Mutating an antibody Fv against a MIP18 family-like protein

The target is a MIP18 family-like domain-containing protein from Rhodospirillales.

Target sequence: MITEDEIREALRQVIDPDVGVNIVDLGLVESIRVAPEGIYVDLIMTTPACPQSAYLADQSERVAREAAKDELPVSVEVLDSPFWEPSRMSASAKAIMGWPG

Starting Fv, with heavy (HC) and light (LC) chains each numbered sequentially: VH: QVQLVQSGAEVKKPGASVKVSCKASGYTSTHFRTNWMRQAPGQGLEWMGWINIDNGATTYADKFQGRVTFTLDTSISTAYMELSRLRSDDTAVYYCARTHPKLPLLPSGKWGQGTLVTVSS VL: DVVMTQSPLSLPVTLGQPASISCRSSQSVLYSNGFSLLHWYLQKPGQSPQLLIYLVSKRFWGVPDRFSGSGSGTDFTLKISRVEAEDVGVYYCMQDLQGLLTFGQGTKLEIK

The predicted pose of the binder on its target:
């Protein structure tokens, strides 16, 4: 059975085209849940009403389904909360942005 | 390591122009704006405008419209600020700093070291 | 045009005492997600400005917890609970709503 960590690693393939950083390092993945009936991924966006939200959700679904070898349905939801903030970025993403720490 | 390194100090006469460079290193993306600020001796910080690295679009603060030009040389990761028709009150330290237009919650964290421009009559 | 007004412009403080700096914007700096895009910079003598507080109240990396920010609407405050010698410099509030930056006049903090 595929693990949450395997899904998270696969999601690193999804690049935010406006930022140029993958969605895991950018801190857009709020939660991942792997259940017998399917995979559930919750995303947040760096800004409200992000025009890329549908693209990122579609790419996340595709990547997660591929990682699960199409054996489980995938549901990706874009949440309205919590609000994204800079502290959600990984160290490597912060370094790219010139944001130490 | 991301860095913004500016060109050296300049001494100019009134009526001349000055061109200050700001070279970026350690960045893997061009999804930034380079902002320009200045600070006259003993005075506060004043925003001059920005240039978008991706597409060259510019915004100039009203005070500098018509005298300042921002340009890019993307082959060497360098932005330029040119100020024309210099006056003695343009004597200042000029700074560059980056913001990201799609990450509005990130103010400028990394500034260049500053470039002193002295305009003496 | 958003005008940022700081007070006081000169702030002599005894070491170990608190300090408070006010910043007022001429209009709202509230972004659509509920954050106010109001930030504080410190410029130590001979240095470039460094980010101190962002989004009203969040301490930047490496900033000691004696610094705190607060405020809402158009009125914002930076506080230092116990001033240390290394805190000397000029403090600026800055707003960057819509990517257009404006700075307050600066508050010069000195040890008296």
């Amino acid at each position: 059975m595929i693990t949450e960590d395997e899904i998270r690693e696969a999601l690193r393939q999804v690049i935010d085209p406006d930022v140029g950083v993958n969605i895991v390092d950018l801190g857009l993945v709020e939660s991942i849940r792997v259940a017998p009936e399917g995979i559930y991924v919750d995303l947040i966006m760096t800004t409200p009403a992000c025009p890329q939200s549908a693209y990122l959700a579609d790419q996340s679904e595709r990547v997660a389904r591929e990682a699960a070898k199409d054996e489980l349905p995938v549901s990706v939801e874009v949440l309205d909360s919590p609000f994204w903030e800079p502290s959600r970025m990984s160290a490597s993403a912060k370094a790219i942005m010139g944001w130490p720490g | 390591q991301v860095q913004l390194v500016q060109s050296g100090a300049e001494v100019k006469k009134p009526g001349a122009s000055v061109k200050v460079s700001c070279k970026a290193s350690g960045y893997t993306s061009t999804h930034f704006r380079t902002n320009w600020m200045r600070q006259a001796p003993g005075q506060g910080l004043e925003w001059m405008g920005w240039i978008n690295i991706d597409n060259g679009a510019t915004t100039y603060a009203d005070k500098f419209q018509g005298r300042v030009t921002f340009t890019l040389d993307t082959s060497i990761s360098t932005a330029y600020m040119e100020l024309s028709r210099l006056r003695s009150d343009d004597t200042a330290v000029y700074y560059c700093a980056r913001t990201h237009p799609k990450l509005p919650l990130l103010p400028s964290g990394k500034w260049g070291q500053g470039t002193l421009v002295t305009v003496s009559s | 045009d958003v005008v940022m007004t700081q007070s006081p412009l000169s702030l002599p403080v005894t070491l170990g005492q608190p300090a408070s700096i006010s910043c007022r914007s001429s209009q709202s700096v509230l972004y659509s997600n509920g954050f106010s895009l109001l930030h504080w910079y410190l410029q130590k003598p001979g240095q470039s400005p460094q980010l101190l507080i962002y989004l009203v109240s969040k301490r930047f990396w490496g900033v000691p917890d004696r610094f705190s920010g607060s405020g809402s609407g158009t009125d914002f405050t930076l506080k230092i609970s116990r001033v240390e010698a290394e805190d000397v410099g000029v403090y600026y509030c800055m707003q960057d709503l819509q990517g257009l930056l404006t700075f307050g006049q600066g508050t010069k903090l000195e040890i008296k």

All structures and binding effects here are computed estimates, and it would take experiments to confirm them.

Step 1. HC H31N and HC P101Y enter the starting design together. HC His31 rests against target Asp18 and Val19, while HC Pro101 has no steady partner. Predicted affinity is lower, and the start remains the working design. No reliable bound arrangement emerges, so contacts cannot show which mutation is responsible.

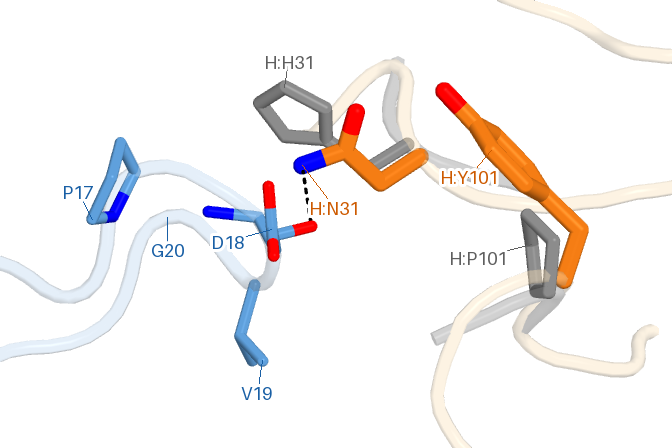
HC H31N and P101Y, with old side chains in gray, new ones in orange, and target Pro17, Asp18, Val19 and Gly20 in blue. The close-ups each come from a single predicted structure, whose polar contacts are dashed; some don't hold up in repeat predictions, and the text doesn't count them.

Step 2. HC P101Y is now paired with HC L106M, both in CDR-H3. HC Pro101 makes no lasting contact, whereas HC Leu106 lies against target Pro86, Met89, Met97 and Trp99. The pair is predicted to be helpful and is kept. The methionine retains those partners and adds target Trp84, while the tyrosine finds none. Hydrogen bonds also form from HC His31 to the target Asp18 backbone, and between the HC Pro107 backbone and target Trp99. Flexible methionine may fit this hydrophobic patch well, though the tyrosine could contribute by reshaping the loop.

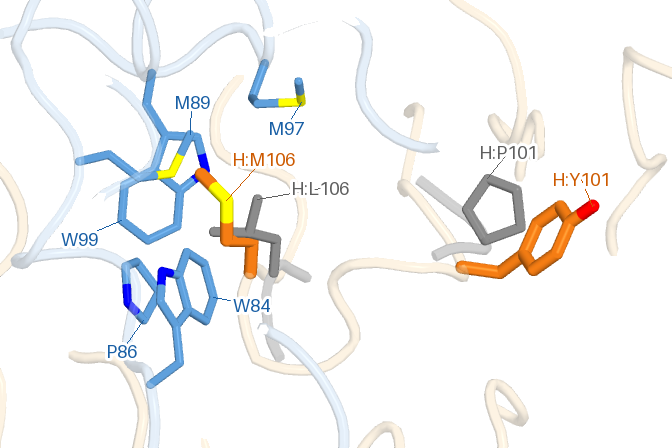
HC L106M and P101Y with target Trp84, Pro86, Met89, Met97 and Trp99.

Step 3. LC Y31W replaces a CDR-L1 tyrosine lying on target Pro48, and LC L55V shortens a CDR-L2 leucine that grazes target Pro86. The result is lower predicted affinity, so neither stays. The tryptophan reaches target Thr47 as well as Pro48, but the valine has no steady contact and LC Phe35 leaves target Glu85. Those losses may outweigh the larger ring's reach.

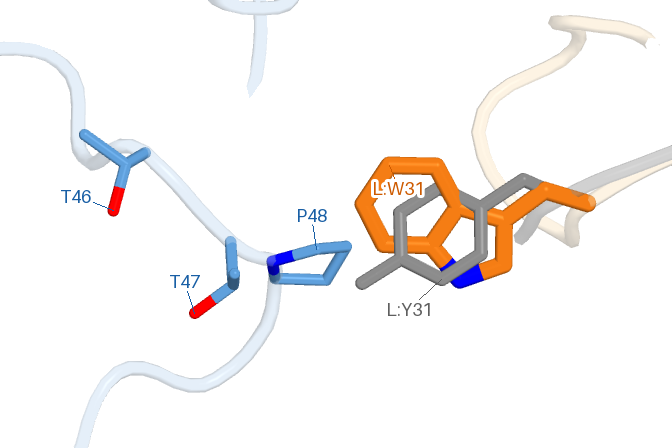
LC Y31W with target Thr46, Thr47 and Pro48.

Step 4. The mutations are LC N33D and LC Y54L. LC Asn33 in CDR-L1 touches target Pro48 and Phe83, and framework LC Tyr54 touches target Pro86 and Trp99. Together they are predicted to be very harmful and are dropped. The complex cannot be modelled with confidence. A charge beside nonpolar residues and the loss of an aromatic face are both plausible causes.

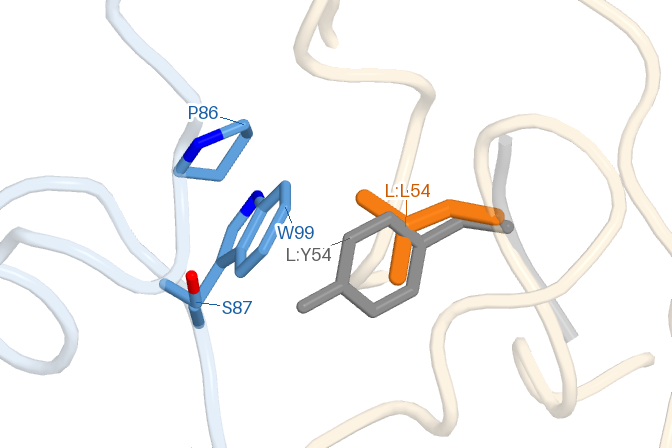
LC Y54L with target Pro86, Ser87 and Trp99.

Step 5. HC M106L and HC G109M both alter CDR-H3. HC Met106 covers target Trp84, Pro86, Met89, Met97 and Trp99, while HC Gly109 just brushes target Gly98 and Trp99. Predicted affinity is much lower, and the working design stands. There is no dependable structure to inspect. Restoring leucine may undo part of the earlier gain, and methionine in place of glycine may crowd the loop.

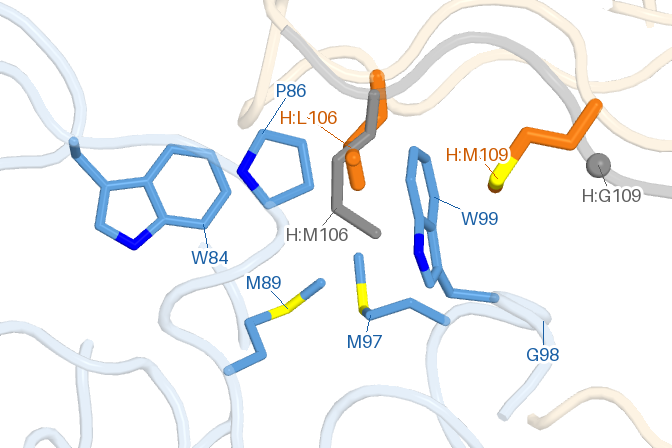
HC M106L and G109M with target Trp84, Pro86, Met89 and Met97 to Trp99.

Step 6. HC H31N is combined with HC H100V. In CDR-H1, HC His31 leans on target Asp18 and hydrogen-bonds to its backbone; in CDR-H3, HC His100 touches target Met97. Predicted affinity is higher, and both mutations join the working design. Asparagine preserves the hydrogen bond and valine the Met97 contact, although HC Met106 loses target Trp84. The contacts do not readily explain the gain, but nonpolar valine may suit a methionine neighbor better than histidine does.

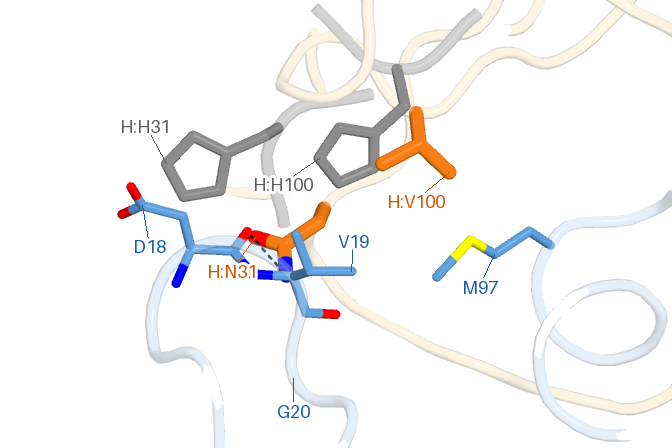
HC H31N and H100V with target Asp18, Val19, Gly20 and Met97.

Step 7. HC K102Y replaces a CDR-H3 lysine that forms a salt bridge with target Asp18, and LC Y54W enlarges the ring on target Pro86 and Trp99. This combination is predicted to be very harmful and is discarded. With no trustworthy pose, the cause could be the missing charge pair, the bulkier ring or both.

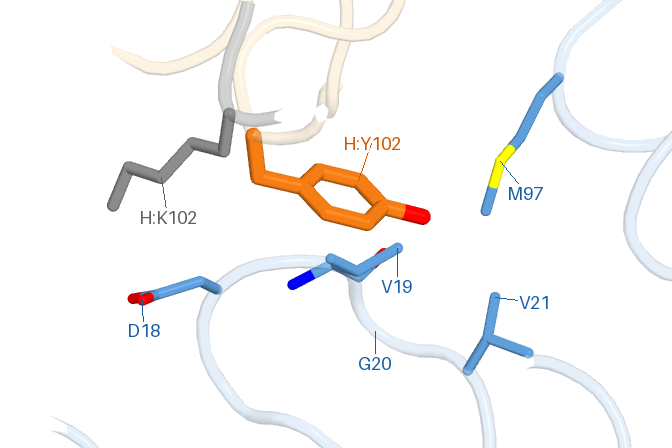
HC K102Y, laid onto the earlier design's pose, with target Asp18 to Val21 and Met97.

Step 8. HC M106W and LC N33Y introduce aromatic side chains. HC Met106 sits among target Pro86, Met89, Met97 and Trp99, and LC Asn33 meets target Pro48 and Phe83. The variant has far lower predicted affinity and is set aside. Its placement on the target is uncertain, perhaps because one or both sites lack room for a large ring.

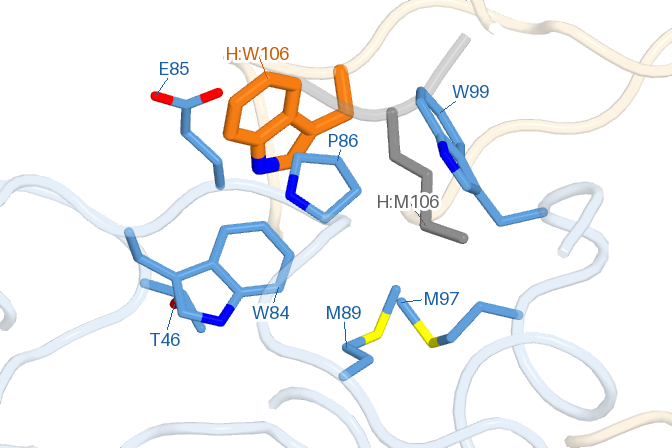
HC M106W with target residues including Trp84, Pro86, Met89, Met97 and Trp99.

Step 9. HC F32W changes the CDR-H1 ring on target Met97, and HC G109W replaces the glycine that skims target Trp99. They are predicted to be strongly harmful, and neither is kept. HC Trp32 still meets Met97, and HC Trp109 contacts target Gly98 and Trp99, hydrogen-bonding to the Gly98 backbone. However, HC Met106 loses target Met97, and HC Pro107 loses both its packing and its hydrogen bond with Trp99. The new contacts seem to come at the expense of more valuable central ones.

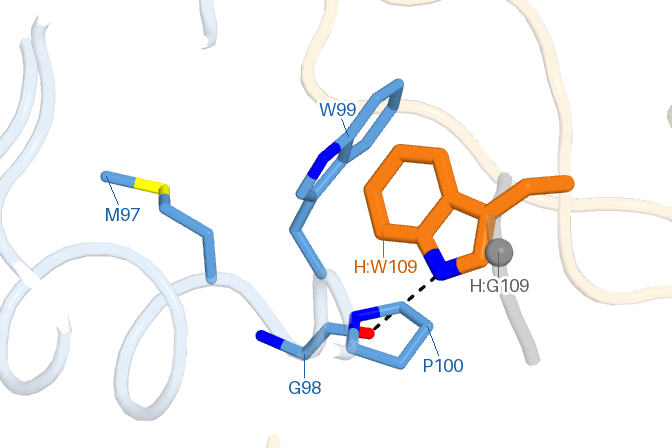
HC G109W with target Met97, Gly98, Trp99 and Pro100.

Step 10. LC Y54W is made alone, at the framework tyrosine against target Pro86 and Trp99. Predicted affinity is much lower, so tyrosine stays. No convincing complex is found. This mutation could by itself account for step 7, leaving the effect of HC K102Y unknown. Taken with the leucine variant in step 4, it suggests a site suited to tyrosine's size and shape.

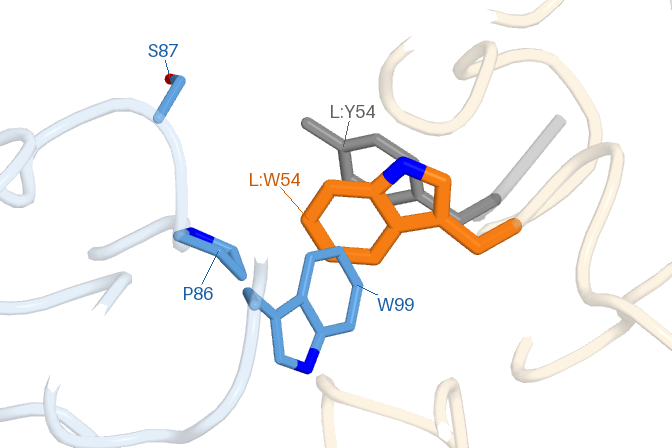
LC Y54W with target Pro86, Ser87 and Trp99.

Step 11. LC F60M replaces a CDR-L2 phenylalanine that lies on target Trp99 and Pro100. The mutation is predicted to be helpful and is carried forward. Methionine keeps both partners, while HC Val2 gains target Ile96 and HC Lys110 gains target Gly98. The salt bridge from LC Lys58 to target Glu85 disappears. A pliable side chain may let the target's C-terminal tail settle more closely against the heavy chain.

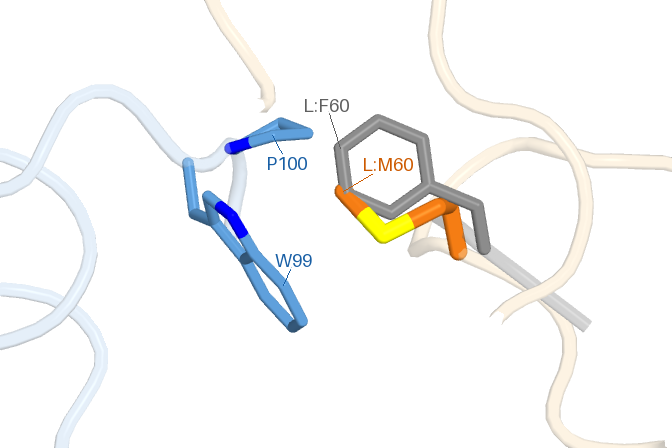
LC F60M with target Trp99 and Pro100.

Step 12. LC M60L puts a branched side chain where methionine meets target Trp99 and Pro100. Predicted affinity comes out far lower, and methionine is retained. Leucine touches the same residues, but the hydrogen bond between HC Pro107 and target Trp99 is lost, HC Val2 leaves target Ile96, and LC Trp61 leaves target Pro100. Hydrophobicity alone appears insufficient, as leucine's shape probably shifts the tail.

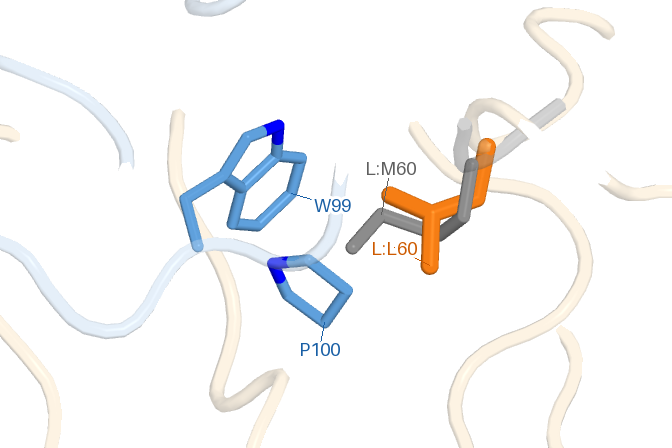
LC M60L with target Trp99 and Pro100.

Step 13. LC L55I changes a leucine in faint contact with target Glu85 and Pro86. It is predicted to be harmful and is not adopted. Isoleucine has no steady partner, LC Phe35 loses Glu85, and HC Lys110 loses target Gly98. Recovering the LC Lys58 salt bridge and the HC Met106 contact with target Trp84 does not compensate. As with valine in step 3, branching next to the backbone may disturb neighboring packing.

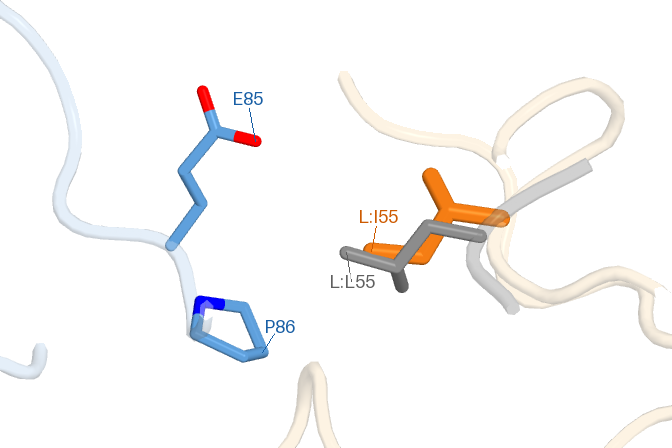
LC L55I with target Glu85 and Pro86.

Step 14. HC M106V comes with HC G109N. The methionine contacts target Pro86, Met89, Met97 and Trp99, and the glycine lightly touches target Gly98 and Trp99. The pair is predicted to be harmless, with affinity about unchanged, and the working design stays as it is. Valine holds the same patch plus target Trp84, asparagine hydrogen-bonds to the Gly98 backbone, and HC Phe32 moves from target Met97 to Ile96. Each mutation may be tolerated, or one may offset the other.

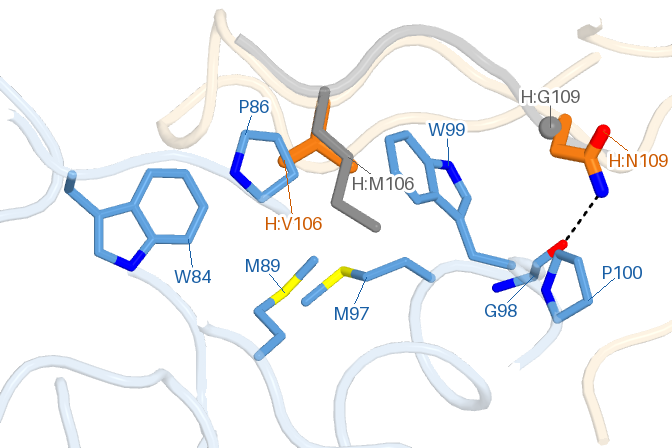
HC M106V and G109N with target Trp84, Pro86, Met89 and Met97 to Pro100.

Step 15. HC V100N and HC L103V are made in CDR-H3. HC Val100 touches target Met97, while HC Leu103 spans target Val19, Thr46, Trp84 and Met97. With much lower predicted affinity, the pair is dropped. Asparagine trades Met97 for a hydrogen bond to the target Asp18 backbone, and the new valine reaches only Trp84. HC Phe32 also loses Met97, and HC Pro107 its bond to target Trp99. The added polar contact probably cannot replace so much hydrophobic packing.

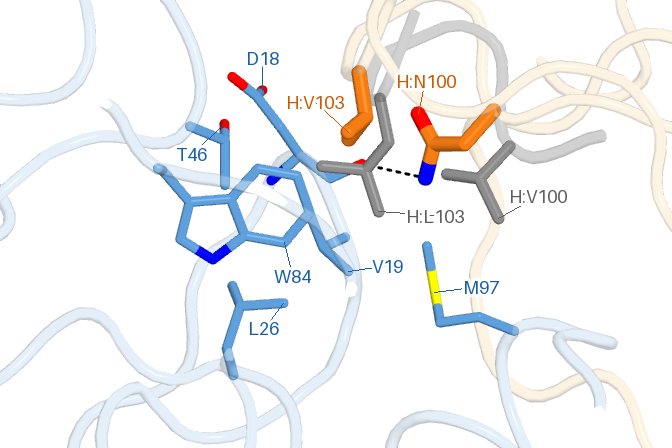
HC L103V and V100N with target Asp18, Val19, Leu26, Thr46, Trp84 and Met97.

Step 16. LC M60T places a short polar side chain where methionine lies on target Trp99 and Pro100. The change is predicted to be very harmful and is rejected. Threonine reaches only Pro100, which LC Trp61 no longer touches. HC Leu103 loses target Met97, and the HC Pro107 hydrogen bond breaks again. Methionine's length and flexibility both seem to matter here.

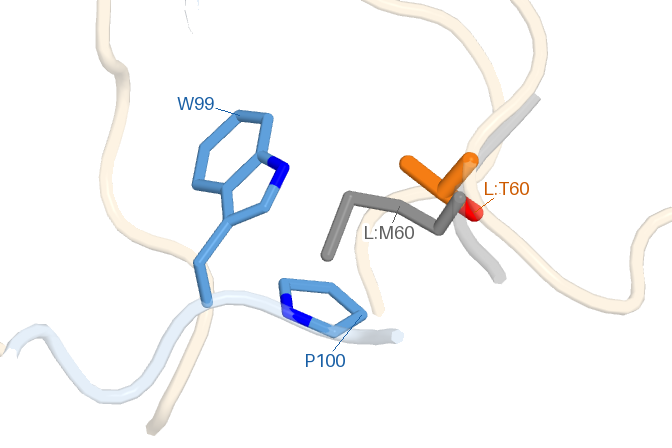
LC M60T with target Trp99 and Pro100.

Step 17. HC K110P replaces the lysine at the end of CDR-H3, which rests on target Gly98. Predicted affinity is far lower, so lysine remains. No binding mode can be assigned reliably. Proline restricts the backbone and removes an amide hydrogen, which may distort the base of the loop.

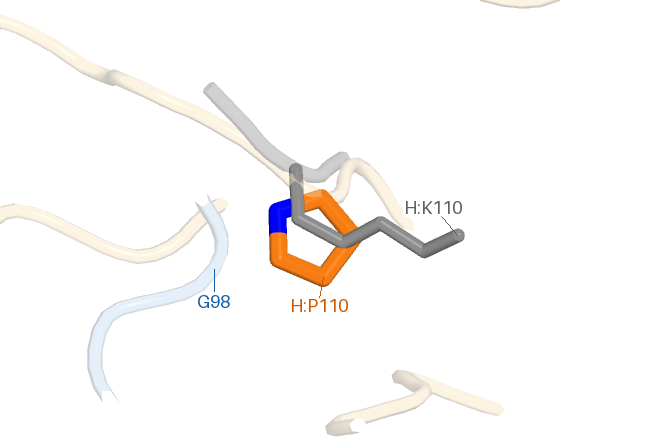
HC K110P, laid onto the earlier design's pose, with target Gly98.

Step 18. HC S29D changes a CDR-H1 serine that grazes target Val19, and HC G109A adds a methyl group where glycine brushes target Gly98 and Trp99. The two are predicted to be strongly harmful and are left out. Aspartate finds no steady partner. Alanine contacts target Trp99 and Pro100, but HC Pro107 loses its hydrogen bond to Trp99. The methyl may nudge the tail, or the new charge may be unfavorable near target Asp18.

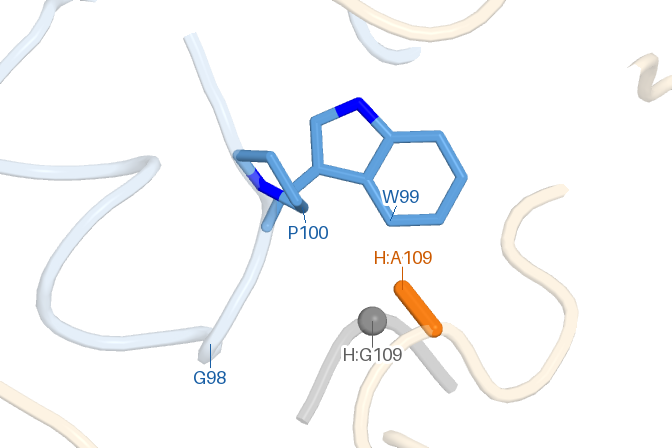
HC G109A with target Gly98, Trp99 and Pro100.

The best design overall is the working design from step 11, carrying HC H31N, H100V, P101Y and L106M with LC F60M. Its predicted affinity is much higher than that of the start, and its interface is modelled with moderate confidence.

Final sequence: VH: QVQLVQSGAEVKKPGASVKVSCKASGYTSTNFRTNWMRQAPGQGLEWMGWINIDNGATTYADKFQGRVTFTLDTSISTAYMELSRLRSDDTAVYYCARTVYKLPLMPSGKWGQGTLVTVSS VL: DVVMTQSPLSLPVTLGQPASISCRSSQSVLYSNGFSLLHWYLQKPGQSPQLLIYLVSKRMWGVPDRFSGSGSGTDFTLKISRVEAEDVGVYYCMQDLQGLLTFGQGTKLEIK

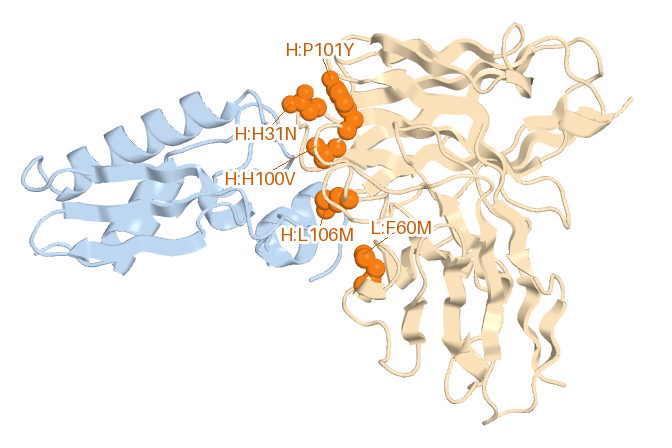
The whole final complex, with the target in pale blue, the binder in pale orange and side chains that differ from the start as orange spheres.

Against this target, the predictions favor a largely hydrophobic CDR-H3 covering target Trp84, Pro86, Met89, Met97 and Trp99. HC Leu103 supplies reach across to target Val19 and Thr46, and HC Val100 and Phe32 give Met97 nonpolar neighbors. At HC 106, methionine is favored and valine is tolerated alongside HC Asn109, though neither is tested alone. At the edge, HC Asn31 is enough to hydrogen-bond to the target Asp18 backbone.

The predictions also favor a well-seated target tail, with tyrosine at LC 54 and a long, unbranched methionine at LC 60 against target Trp99. The hydrogen bond from that tryptophan to the HC Pro107 backbone looks worth protecting, since every variant seen to lose it has much lower predicted affinity. The salt bridge to target Glu85, by contrast, appears dispensable.

Single mutations argue against tryptophan at LC 54, isoleucine at LC 55, leucine or threonine at LC 60, and proline at HC 110. Paired mutations caution, less firmly, against replacing LC Asn33, shortening HC Leu103, placing tryptophan at HC 106 or adding a hydrophobic side chain at HC 109. Overall, the predictions favor preserving the fit around target Met97 and Trp99 over adding contacts at its margins.